# Fitting a minibinder to a Streptomyces helicase associated domain

How does a small helical protein hold on to a surface that mixes carboxylates with exposed hydrocarbon? Covering nonpolar groups is usually favorable, but taking water away from a charge is costly unless a partner replaces it. Our target, a helicase associated domain-containing protein from Streptomyces, poses this problem to an 87-residue minibinder.

Target sequence: MDWQRHYRVLADLVDADGHLPDVAPGVLMDGDDIGKWLQQQKQSDTWTRLLPEQQERLSTLGMQPARPAPAPAVKGGRKTSTAFKRGVQALAQYIDREGHHRVPRGHSEEIAVEGEAAPVAVRLGVFMSNTKARRDKLTHDQRTALTALGIDWA

Starting binder: SANMTPEERREVMEFRQRPLERRLRALRRLLGPRSRPFRVMRRLLRDFKRMLRRNRRITPAVFERLDAQSTLIRNIFVRALIRSLDQ

The predicted pose of the binder on its target:
Amino acid sequence: MDWQRHYRVLADLVDADGHLPDVAPGVLMDGDDIGKWLQQQKQSDTWTRLLPEQQERLSTLGMQPARPAPAPAVKGGRKTSTAFKRGVQALAQYIDREGHHRVPRGHSEEIAVEGEAAPVAVRLGVFMSNTKARRDKLTHDQRTALTALGIDWA
Amino acid sequence: SANMTPEERREVMEFRQRPLERRLRALRRLLGPRSRPFRVMRRLLRDFKRMLRRNRRITPAVFERLDAQSTLIRNIFVRALIRSLDQ
């Protein structure tokens, strides 16, 4: 019924994003205000009236507290991959705000990173300069990600 | 946004729409037309465009909805892009 339709839409969002996204009221998907629906399901009187199976389905999608971090407690060996991912996130945010990718050399961009309570500062100007200088050493996936953001020299 | 005219609000959102359309096409190339992030982003962008077209006047309330919609679309794109780097 109406609950099942909204649940399916929410499940599609979770599947696409890998987590339950923070969906504001007024956000539409397939014409439905899925943000308002999600907020209603979180309300105490609504939540307690759901069937146990409905509660379990929503909890499985991530209406629980933050789940444990995915697998790796490994440090050190992933430094380059983490730094590049943060660079890409920061670059995407910069382009969204500024409308271009001409990042000043000394520019630092603050991003919200999952698992970090405070914003993380990324030295985006340095990231752009270093990545361009090493463009011949970028992996196919790294080059593709930069091209998806509109970076010409990748 | 309350300091903007409805026409100015429309211009802002039409300006935001172009990069989202380009990124949707890029996501199609990156992950394929059958991938879930692409399909979900496409559905959300369709509703963004419909909301922009259906509202003759872009009030501050509609502007906030469009802003929230575009923010979700951007987040899905960026997370999909970052996940592609783990492959």
């Amino acid at each position: 019924m109406d609950w099942q339709r909204h649940y399916r839409v929410l499940a599609d969002l979770v599947d696409a994003d890998g987590h339950l996204p923070d969906v504001a009221p007024g956000v539409l998907m397939d014409g439905d205000d899925i943000g308002k629906w999600l907020q209603q399901q979180k309300q105490s009187d609504t939540w307690t009236r759901l069937l146990p199976e409905q509660q379990e389905r929503l909890s499985t999608l991530g209406m629980q507290p933050a789940r444990p971090a995915p697998a790796p407690a490994v440090k050190g060996g992933r430094k380059t991959s983490t730094a590049f991912k943060r660079g890409v996130q920061a670059l995407a945010q910069y382009i969204d705000r500024e409308g271009h990718h001409r990042v000043p050399r000394g520019h630092s961009e603050e991003i919200a990173v999952e698992g970090e309570a405070a914003p993380v500062a990324v030295r985006l100007g340095v990231f752009m300069s270093n990545t361009k200088a090493r463009r011949d050493k970028l992996t196919h996936d790294q080059r593709t990600a930069l091209t998806a953001l509109g970076i010409d020299w990748a | 946004s309350a300091n903007m005219t409805p026409e100015e609000r429309r211009e802002v959102m039409e300006f935001r729409q172009r990069p989202l359309e380009r990124r949707l096409r890029a996501l199609r190339r990156l992950l394929g037309p059958r991938s879930r992030p692409f399909r979900v982003m496409r559905r959300l962008l369709r509703d963004f465009k419909r909301m922009l077209r259906r509202n003759r006047r872009i009030t501050p309330a509609v502007f906030e909805r469009l802003d929230a919609q575009s923010t979700l679309i951007r987040n899905i794109f960026v997370r999909a892009l970052i996940r592609s780097l783990d492959q």

All structures and binding outcomes here are computed, and none has been checked by experiment. Each round mutates the incumbent, the best binder so far, and is judged against it. Residues belong to the binder unless assigned to the target.

## Round 1

True or false: mutating arginine 36 to alanine would cost the binder some binding?

Prediction: False; modeled binding improves, and this variant becomes the incumbent.

In helix 2, Arg36 forms a salt bridge with target Asp15. Alanine gives that up but still rests against target Asp15 and Ala16, while Leu72 gains contact with target Val23. Perhaps the bridge does not repay the cost of ordering a long side chain.

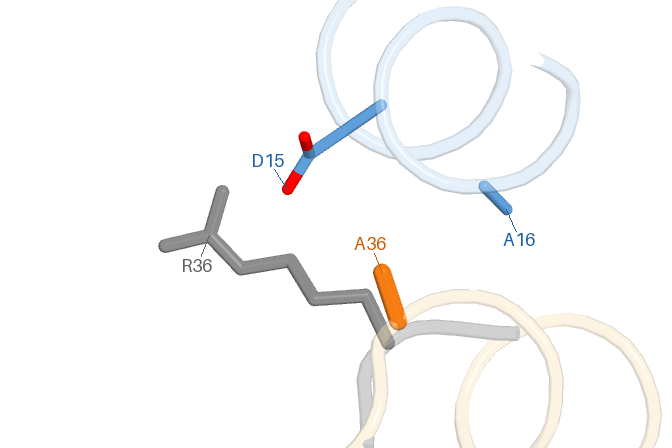
Arginine 36 to alanine, with the old side chain gray, the new one orange, and target Asp15 and Ala16 blue. Each close-up shows one of several predicted models, with close polar atoms joined by dashes; the text follows the consensus of the predictions, so the two can differ.

## Round 2

How do phenylalanine 15 to aspartate and isoleucine 82 to asparagine look for binding?

Prediction: Unremarkable, with computed binding about the same. The incumbent stays.

Phe15 in helix 1 only grazes target Gly99, so aspartate has little contact to lose. In helix 3, Asn82 gives up packing against target Gln89 but hydrogen bonds to the backbone of target Lys85, possibly an even trade.

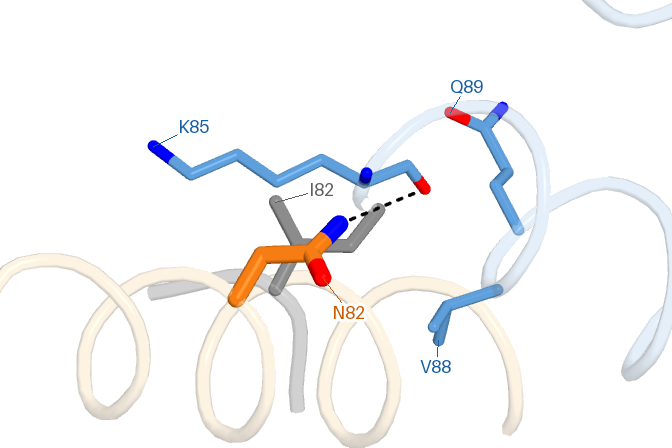
Isoleucine 82 to asparagine, beside target Lys85, Val88 and Gln89.

## Round 3

Is affinity gained or lost with leucine 44 to lysine, leucine 81 to phenylalanine and leucine 85 to isoleucine?

Prediction: Expected affinity falls sharply.

In the incumbent, Leu44 meets target Met29, Leu81 meets target Val88, Ala145 and Leu149, and Leu85 lies around target Phe84. The variant cannot be placed reliably, so its contacts are unknown. A charge beside methionine is one plausible problem, but no mutation can be singled out.

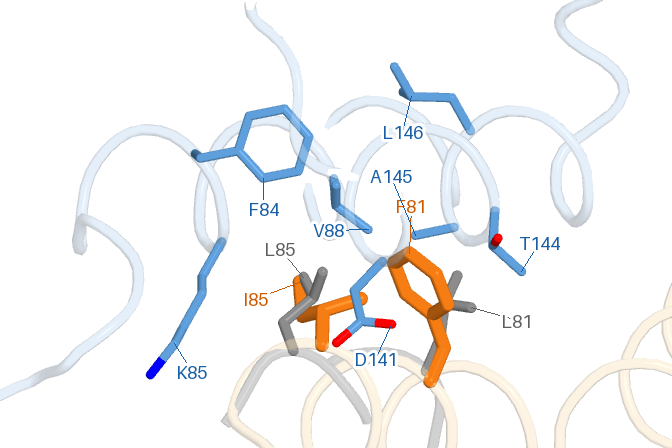
Leucine 85 to isoleucine and leucine 81 to phenylalanine, overlaid on the earlier pose near target Phe84, Val88 and Ala145.

## Round 4

True or false: arginine 43 to phenylalanine with leucine 72 to glutamate would weaken binding?

Prediction: True, the model loses binding.

Phe43 lies against target Leu28 and Met29 but cannot replace arginine's salt bridges to target Asp12 and Asp30. Glu72 largely gives up leucine's packing against target Pro21 and Val23. Removing a positive charge from an acidic patch and charging a nonpolar contact could each hurt.

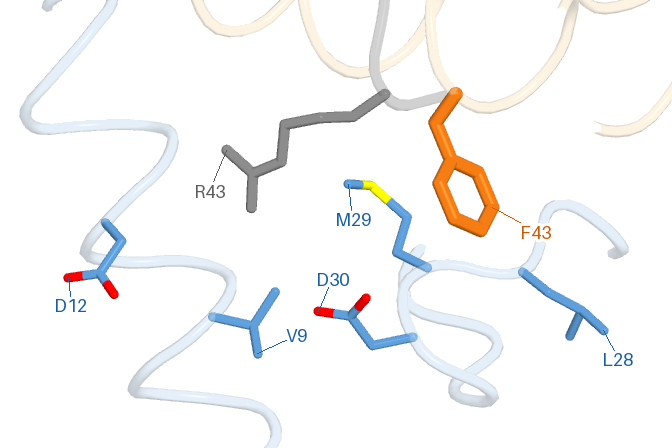
Arginine 43 to phenylalanine, near target Asp12, Leu28, Met29 and Asp30.

## Round 5

What is the outlook for aspartate 47 to glutamate with arginine 65 to tryptophan?

Prediction: Very poor; computed binding deteriorates greatly.

Asp47 fits against target Leu28 and Met29 and hydrogen bonds to the backbone of target Asp30 and Gly31. Of these partners, glutamate keeps only Asp30, whose charge it shares. Its extra methylene may spoil the fit, although Trp65, now pressed against target Leu28, could also contribute.

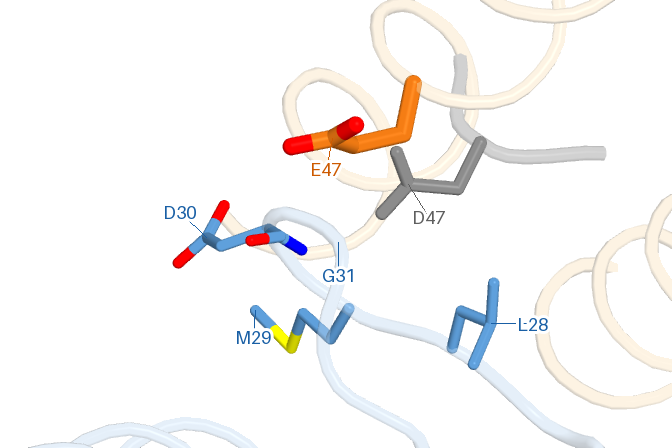
Aspartate 47 to glutamate, along target Leu28, Met29, Asp30 and Gly31.

## Round 6

Does the binder gain or lose affinity with alanine 36 to valine and glutamine 87 to methionine?

Prediction: It is expected to lose a great deal.

Val36 touches target Asp15 and Ala16 as alanine does, and terminal residue 87 still only brushes target Asp141. Packing is lost between Pro37 and target Ala16, and between Arg83 and target Asp17. Branched valine may sit poorly in the helix, but the contacts hardly explain so large a drop.

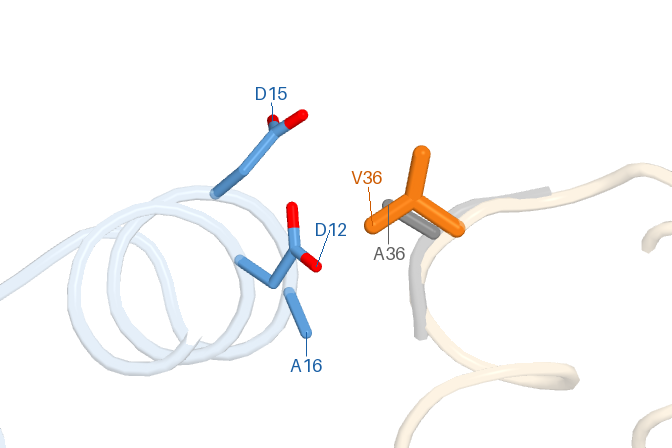
Alanine 36 to valine, near target Asp12, Asp15 and Ala16.

## Round 7

True or false: leucine 81 to tyrosine would sacrifice some binding?

Prediction: False; modeled binding is roughly retained, and the incumbent stands.

Tyr81 finds no lasting contact where leucine meets target Val88, Ala145 and Leu149. Arg23 also loses its salt bridge to target Asp96. The contacts do not explain why these losses are tolerated.

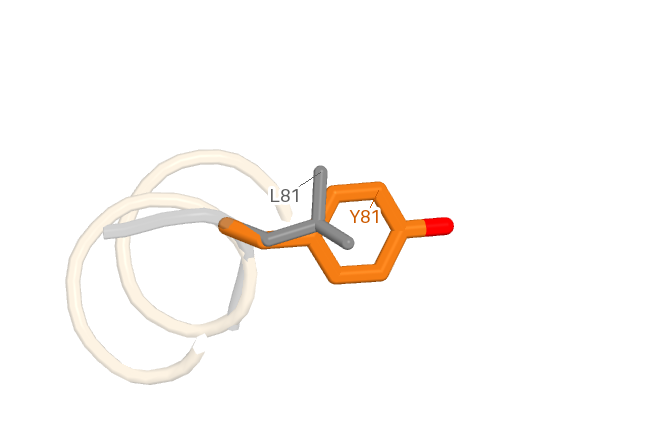
Leucine 81 to tyrosine, with the old binder overlaid on the new pose and no target residue near enough to draw.

## Round 8

How does binding fare with leucine 44 to isoleucine, aspartate 47 to phenylalanine and serine 84 to asparagine?

Prediction: Badly; it is computed to be far weaker.

Ile44 still meets target Met29, and residue 84 stays peripheral. Phe47 touches target Leu28 and Gly31, but its ring cannot make aspartate's hydrogen bonds. Val40 and Arg43 also lose target Met29. Together with round 5, this suggests that Asp47 anchors the target loop, though neither round isolates it.

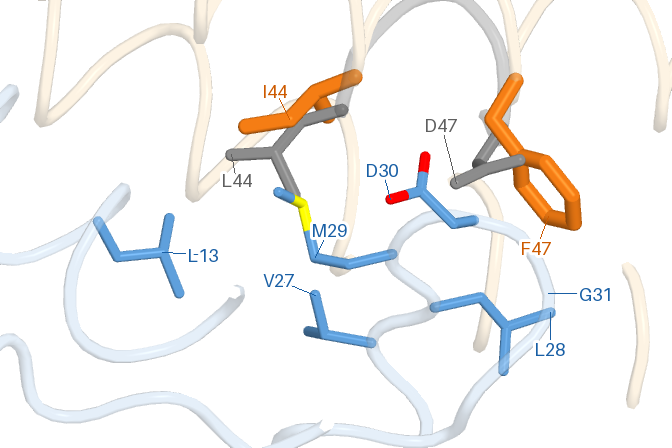
Aspartate 47 to phenylalanine and leucine 44 to isoleucine, beside target Leu28, Met29, Asp30 and Gly31.

## Round 9

Does affinity rise or fall with proline 19 to methionine, leucine 72 to phenylalanine and isoleucine 82 to leucine?

Prediction: Modeled affinity rises, and all three mutations enter the incumbent.

Met19 reaches target Ile95, where proline has no stable contact. Phe72 keeps target Pro21 and Val23 and adds target Leu13 and Val27. Leu82 exchanges target Gln89 for Val88. Each plausibly buries more nonpolar surface, so the credit belongs to the set.

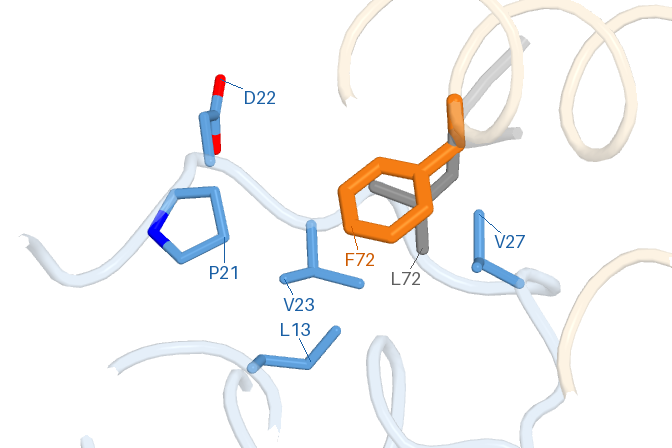
Leucine 72 to phenylalanine, among target Leu13, Pro21, Val23 and Val27.

## Round 10

True or false: proline 37 to asparagine, arginine 43 to histidine and leucine 85 to isoleucine would cost binding?

Prediction: True, and the computed loss is large.

His43, shorter and mostly neutral, offers a hydrogen bond to target Asp30 in place of salt bridges to target Asp12 and Asp30. Asn37 adds a backbone hydrogen bond at target Ala16, and Ile85 keeps target Phe84 and Asp141. Lost charge pairing is a likely cause, especially as Arg83 loses its bridge to target Asp17, but Ile85 also appears in round 3's steep decline.

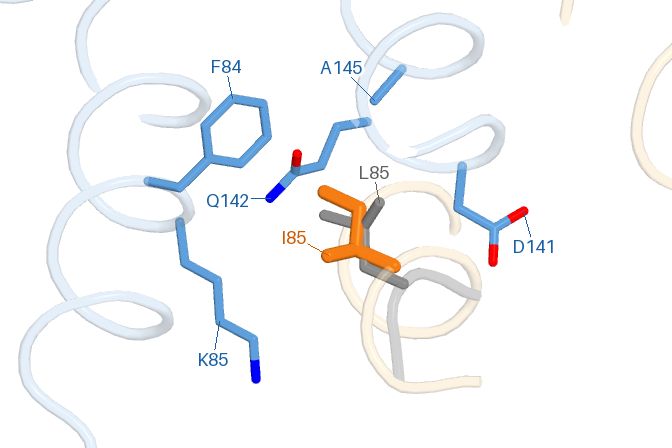
Leucine 85 to isoleucine, near target Phe84, Asp141 and Gln142.

## Round 11

How do proline 37 to methionine, isoleucine 76 to asparagine and arginine 83 to lysine look?

Prediction: Poor; expected binding declines.

Met37 extends to target Asp17, which residue 76 still scarcely reaches. Lys83 keeps a hydrogen bond to that aspartate's backbone but loses the salt bridge and the bond to target Ala16. Arginine's broad guanidinium group may span partners that lysine cannot.

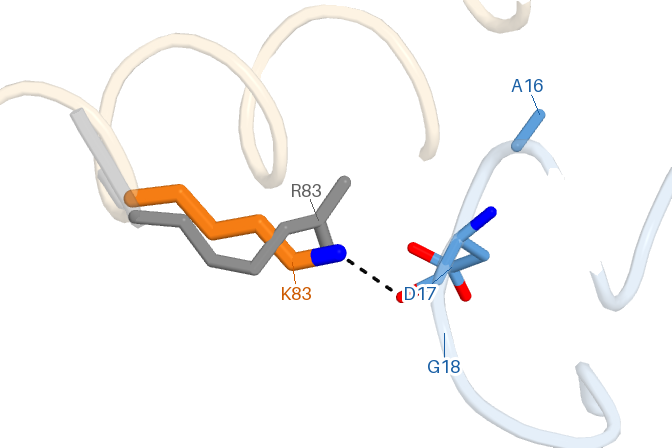
Arginine 83 to lysine, beside target Ala16, Asp17 and Gly18.

## Round 12

Do arginine 29 to glutamate, alanine 36 to lysine and leucine 85 to methionine raise or lower affinity?

Prediction: Neither; modeled affinity is about level, and the incumbent remains.

Residue 29 has no stable target partner in either form. Met85 keeps target Phe84 and trades target Asp141 for Gln142. Lys36 adds a salt bridge to target Asp12, so charge pairing from this position again brings no evident benefit.

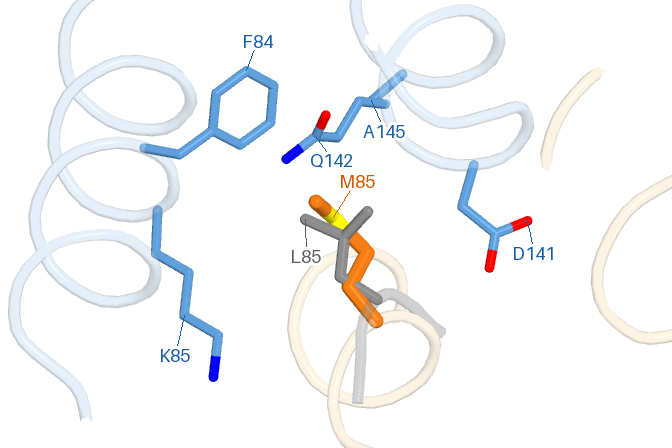
Leucine 85 to methionine, near target Phe84, Asp141 and Gln142.

## Round 13

True or false: isoleucine 76 to phenylalanine with leucine 81 to phenylalanine would weaken binding?

Prediction: False; computed binding strengthens, and both mutations are carried forward.

Where Ile76 merely skims target Asp17, Phe76 covers target Leu13, Ala16 and Asp17. Phe81 broadens contact from target Ala145 to include target Thr144 and Ala148. The larger rings seem to fill spare room. Phe81 also appears in round 3, so a mutation should not be dismissed on the evidence of one combination.

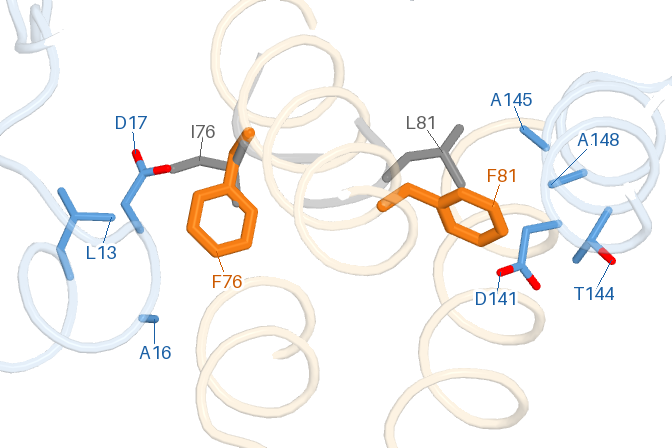
Leucine 81 to phenylalanine and isoleucine 76 to phenylalanine, with target Leu13, Ala16, Asp17, Thr144, Ala145 and Ala148.

## Round 14

What should we expect from arginine 29 to alanine, asparagine 55 to serine and leucine 85 to methionine?

Prediction: Little change in modeled binding, so none is kept.

Neither residue 29 nor loop residue 55 engages the target, before or after. Met85 adds target Phe84 and Gln142 to leucine's contact with target Asp141, without apparent reward.

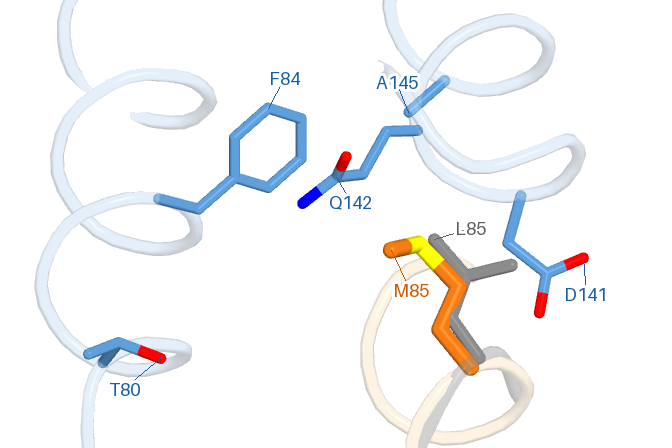
Leucine 85 to methionine, among target Thr80, Phe84, Asp141 and Gln142.

## Round 15

Is affinity gained or lost with proline 37 to leucine, valine 40 to glutamate and leucine 82 to phenylalanine?

Prediction: Computed affinity is lost.

Leu37 settles against target Ala16, and Phe82 adds target Phe84. Glu40, however, loses valine's contact with target Met29 and brings a carboxylate close to target Asp12. Repulsion may outweigh the added packing.

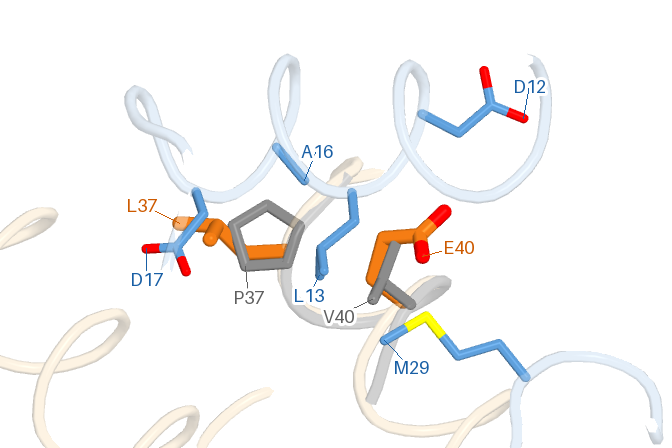
Valine 40 to glutamate and proline 37 to leucine, near target Asp12, Leu13, Ala16 and Met29.

## Round 16

True or false: proline 37 to leucine, leucine 44 to alanine and arginine 83 to asparagine would reduce binding?

Prediction: True, expected binding drops.

Leu37 again meets target Ala16, but Ala44 hardly reaches target Met29. Asn83 hydrogen bonds to target Lys85 and abandons arginine's interactions with target Ala16 and Asp17. Either shortened side chain could account for the decline.

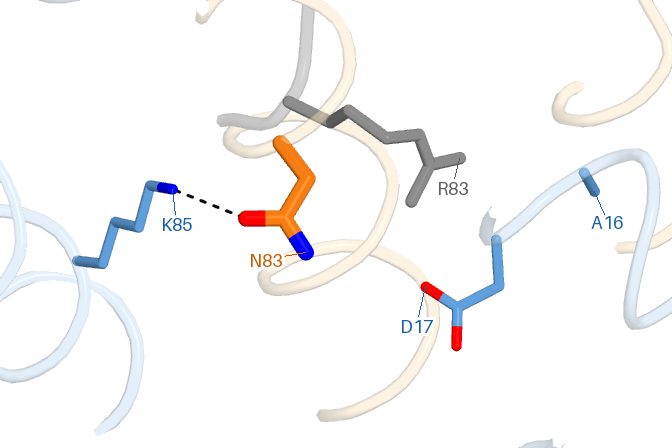
Arginine 83 to asparagine, with target Ala16, Asp17 and Lys85.

## Round 17

How does arginine 29 to alanine with leucine 85 to methionine look for binding?

Prediction: Essentially unchanged in the model; the incumbent is retained.

Residue 29 stays out of the interface, and Met85 touches only target Asp141, as leucine does. Methionine's extra contacts from round 14 do not recur, suggesting that they are marginal.

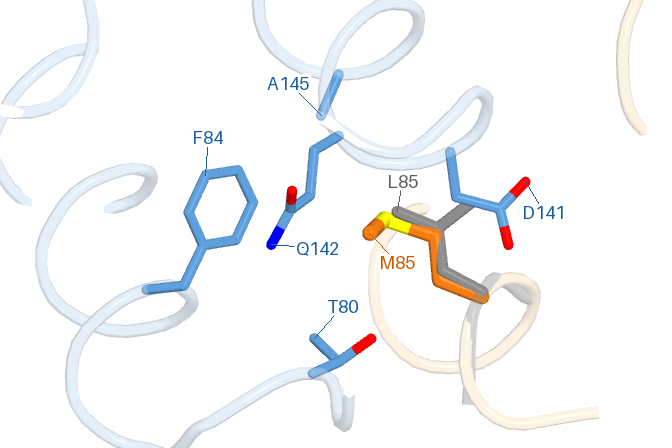
Leucine 85 to methionine, beside target Phe84, Asp141 and Ala145.

## Round 18

Does affinity rise or fall with phenylalanine 72 to leucine, phenylalanine 76 to isoleucine and phenylalanine 81 to leucine?

Prediction: Modeled affinity falls.

With the starting side chains restored, residue 72 loses target Leu13 and Val27, residue 76 makes only glancing contact, and residue 81 loses target Thr144. This supports the value of the rings as a group without ranking them.

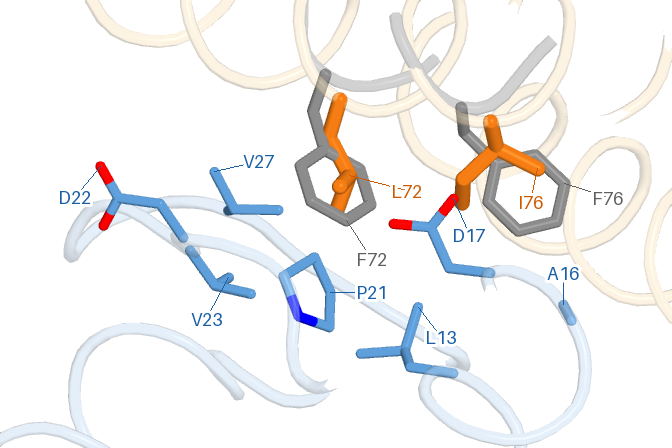
Phenylalanine 72 to leucine and phenylalanine 76 to isoleucine, near target Leu13, Asp17, Pro21, Val23 and Val27.

## What does this target want?

The best design comes from round 13 and is predicted to bind far better than the start. It carries Met19, Ala36, Phe72, Phe76, Phe81 and Leu82.

Final binder: SANMTPEERREVMEFRQRMLERRLRALRRLLGPRSAPFRVMRRLLRDFKRMLRRNRRITPAVFERLDAQSTFIRNFFVRAFLRSLDQ

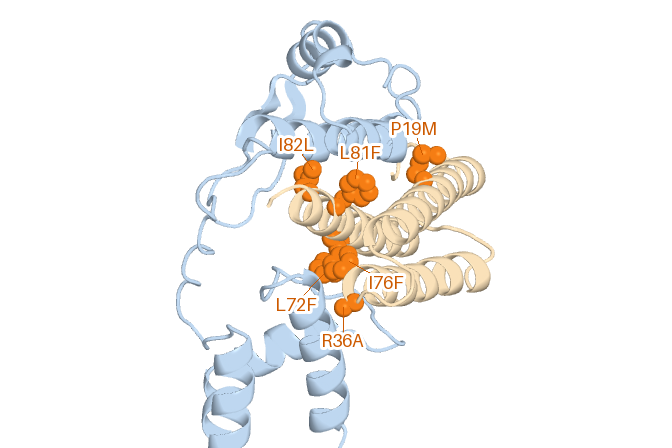
The final complex, with the target pale blue, the binder pale orange and side chains that differ from the start as orange spheres.

The predictions favor broad nonpolar side chains on helix 3: Phe72 and Phe76 around target Leu13, accompanied by Phe81 over target Ala145 and Leu82 against target Val88. Met19 extends the packing to target Ile95, while Val40 and Leu44 cover target Met29.

They also favor polar groups with the appropriate reach: Arg43 for target Asp12 and Asp30, Arg83 for target Asp17 and the adjoining backbone, and short Asp47 for the backbone of target Asp30 and Gly31. Alanine suffices at position 36, and positions 29 and 55 tolerate the changes tried.

Most warnings come from combined mutations and remain inferences. The predictions argue against replacing Arg43, Asp47 or Arg83, against acids at positions 40 and 72, and against lysine or alanine at 44. They also suggest avoiding side chains that branch next to the backbone at positions 36 and 85.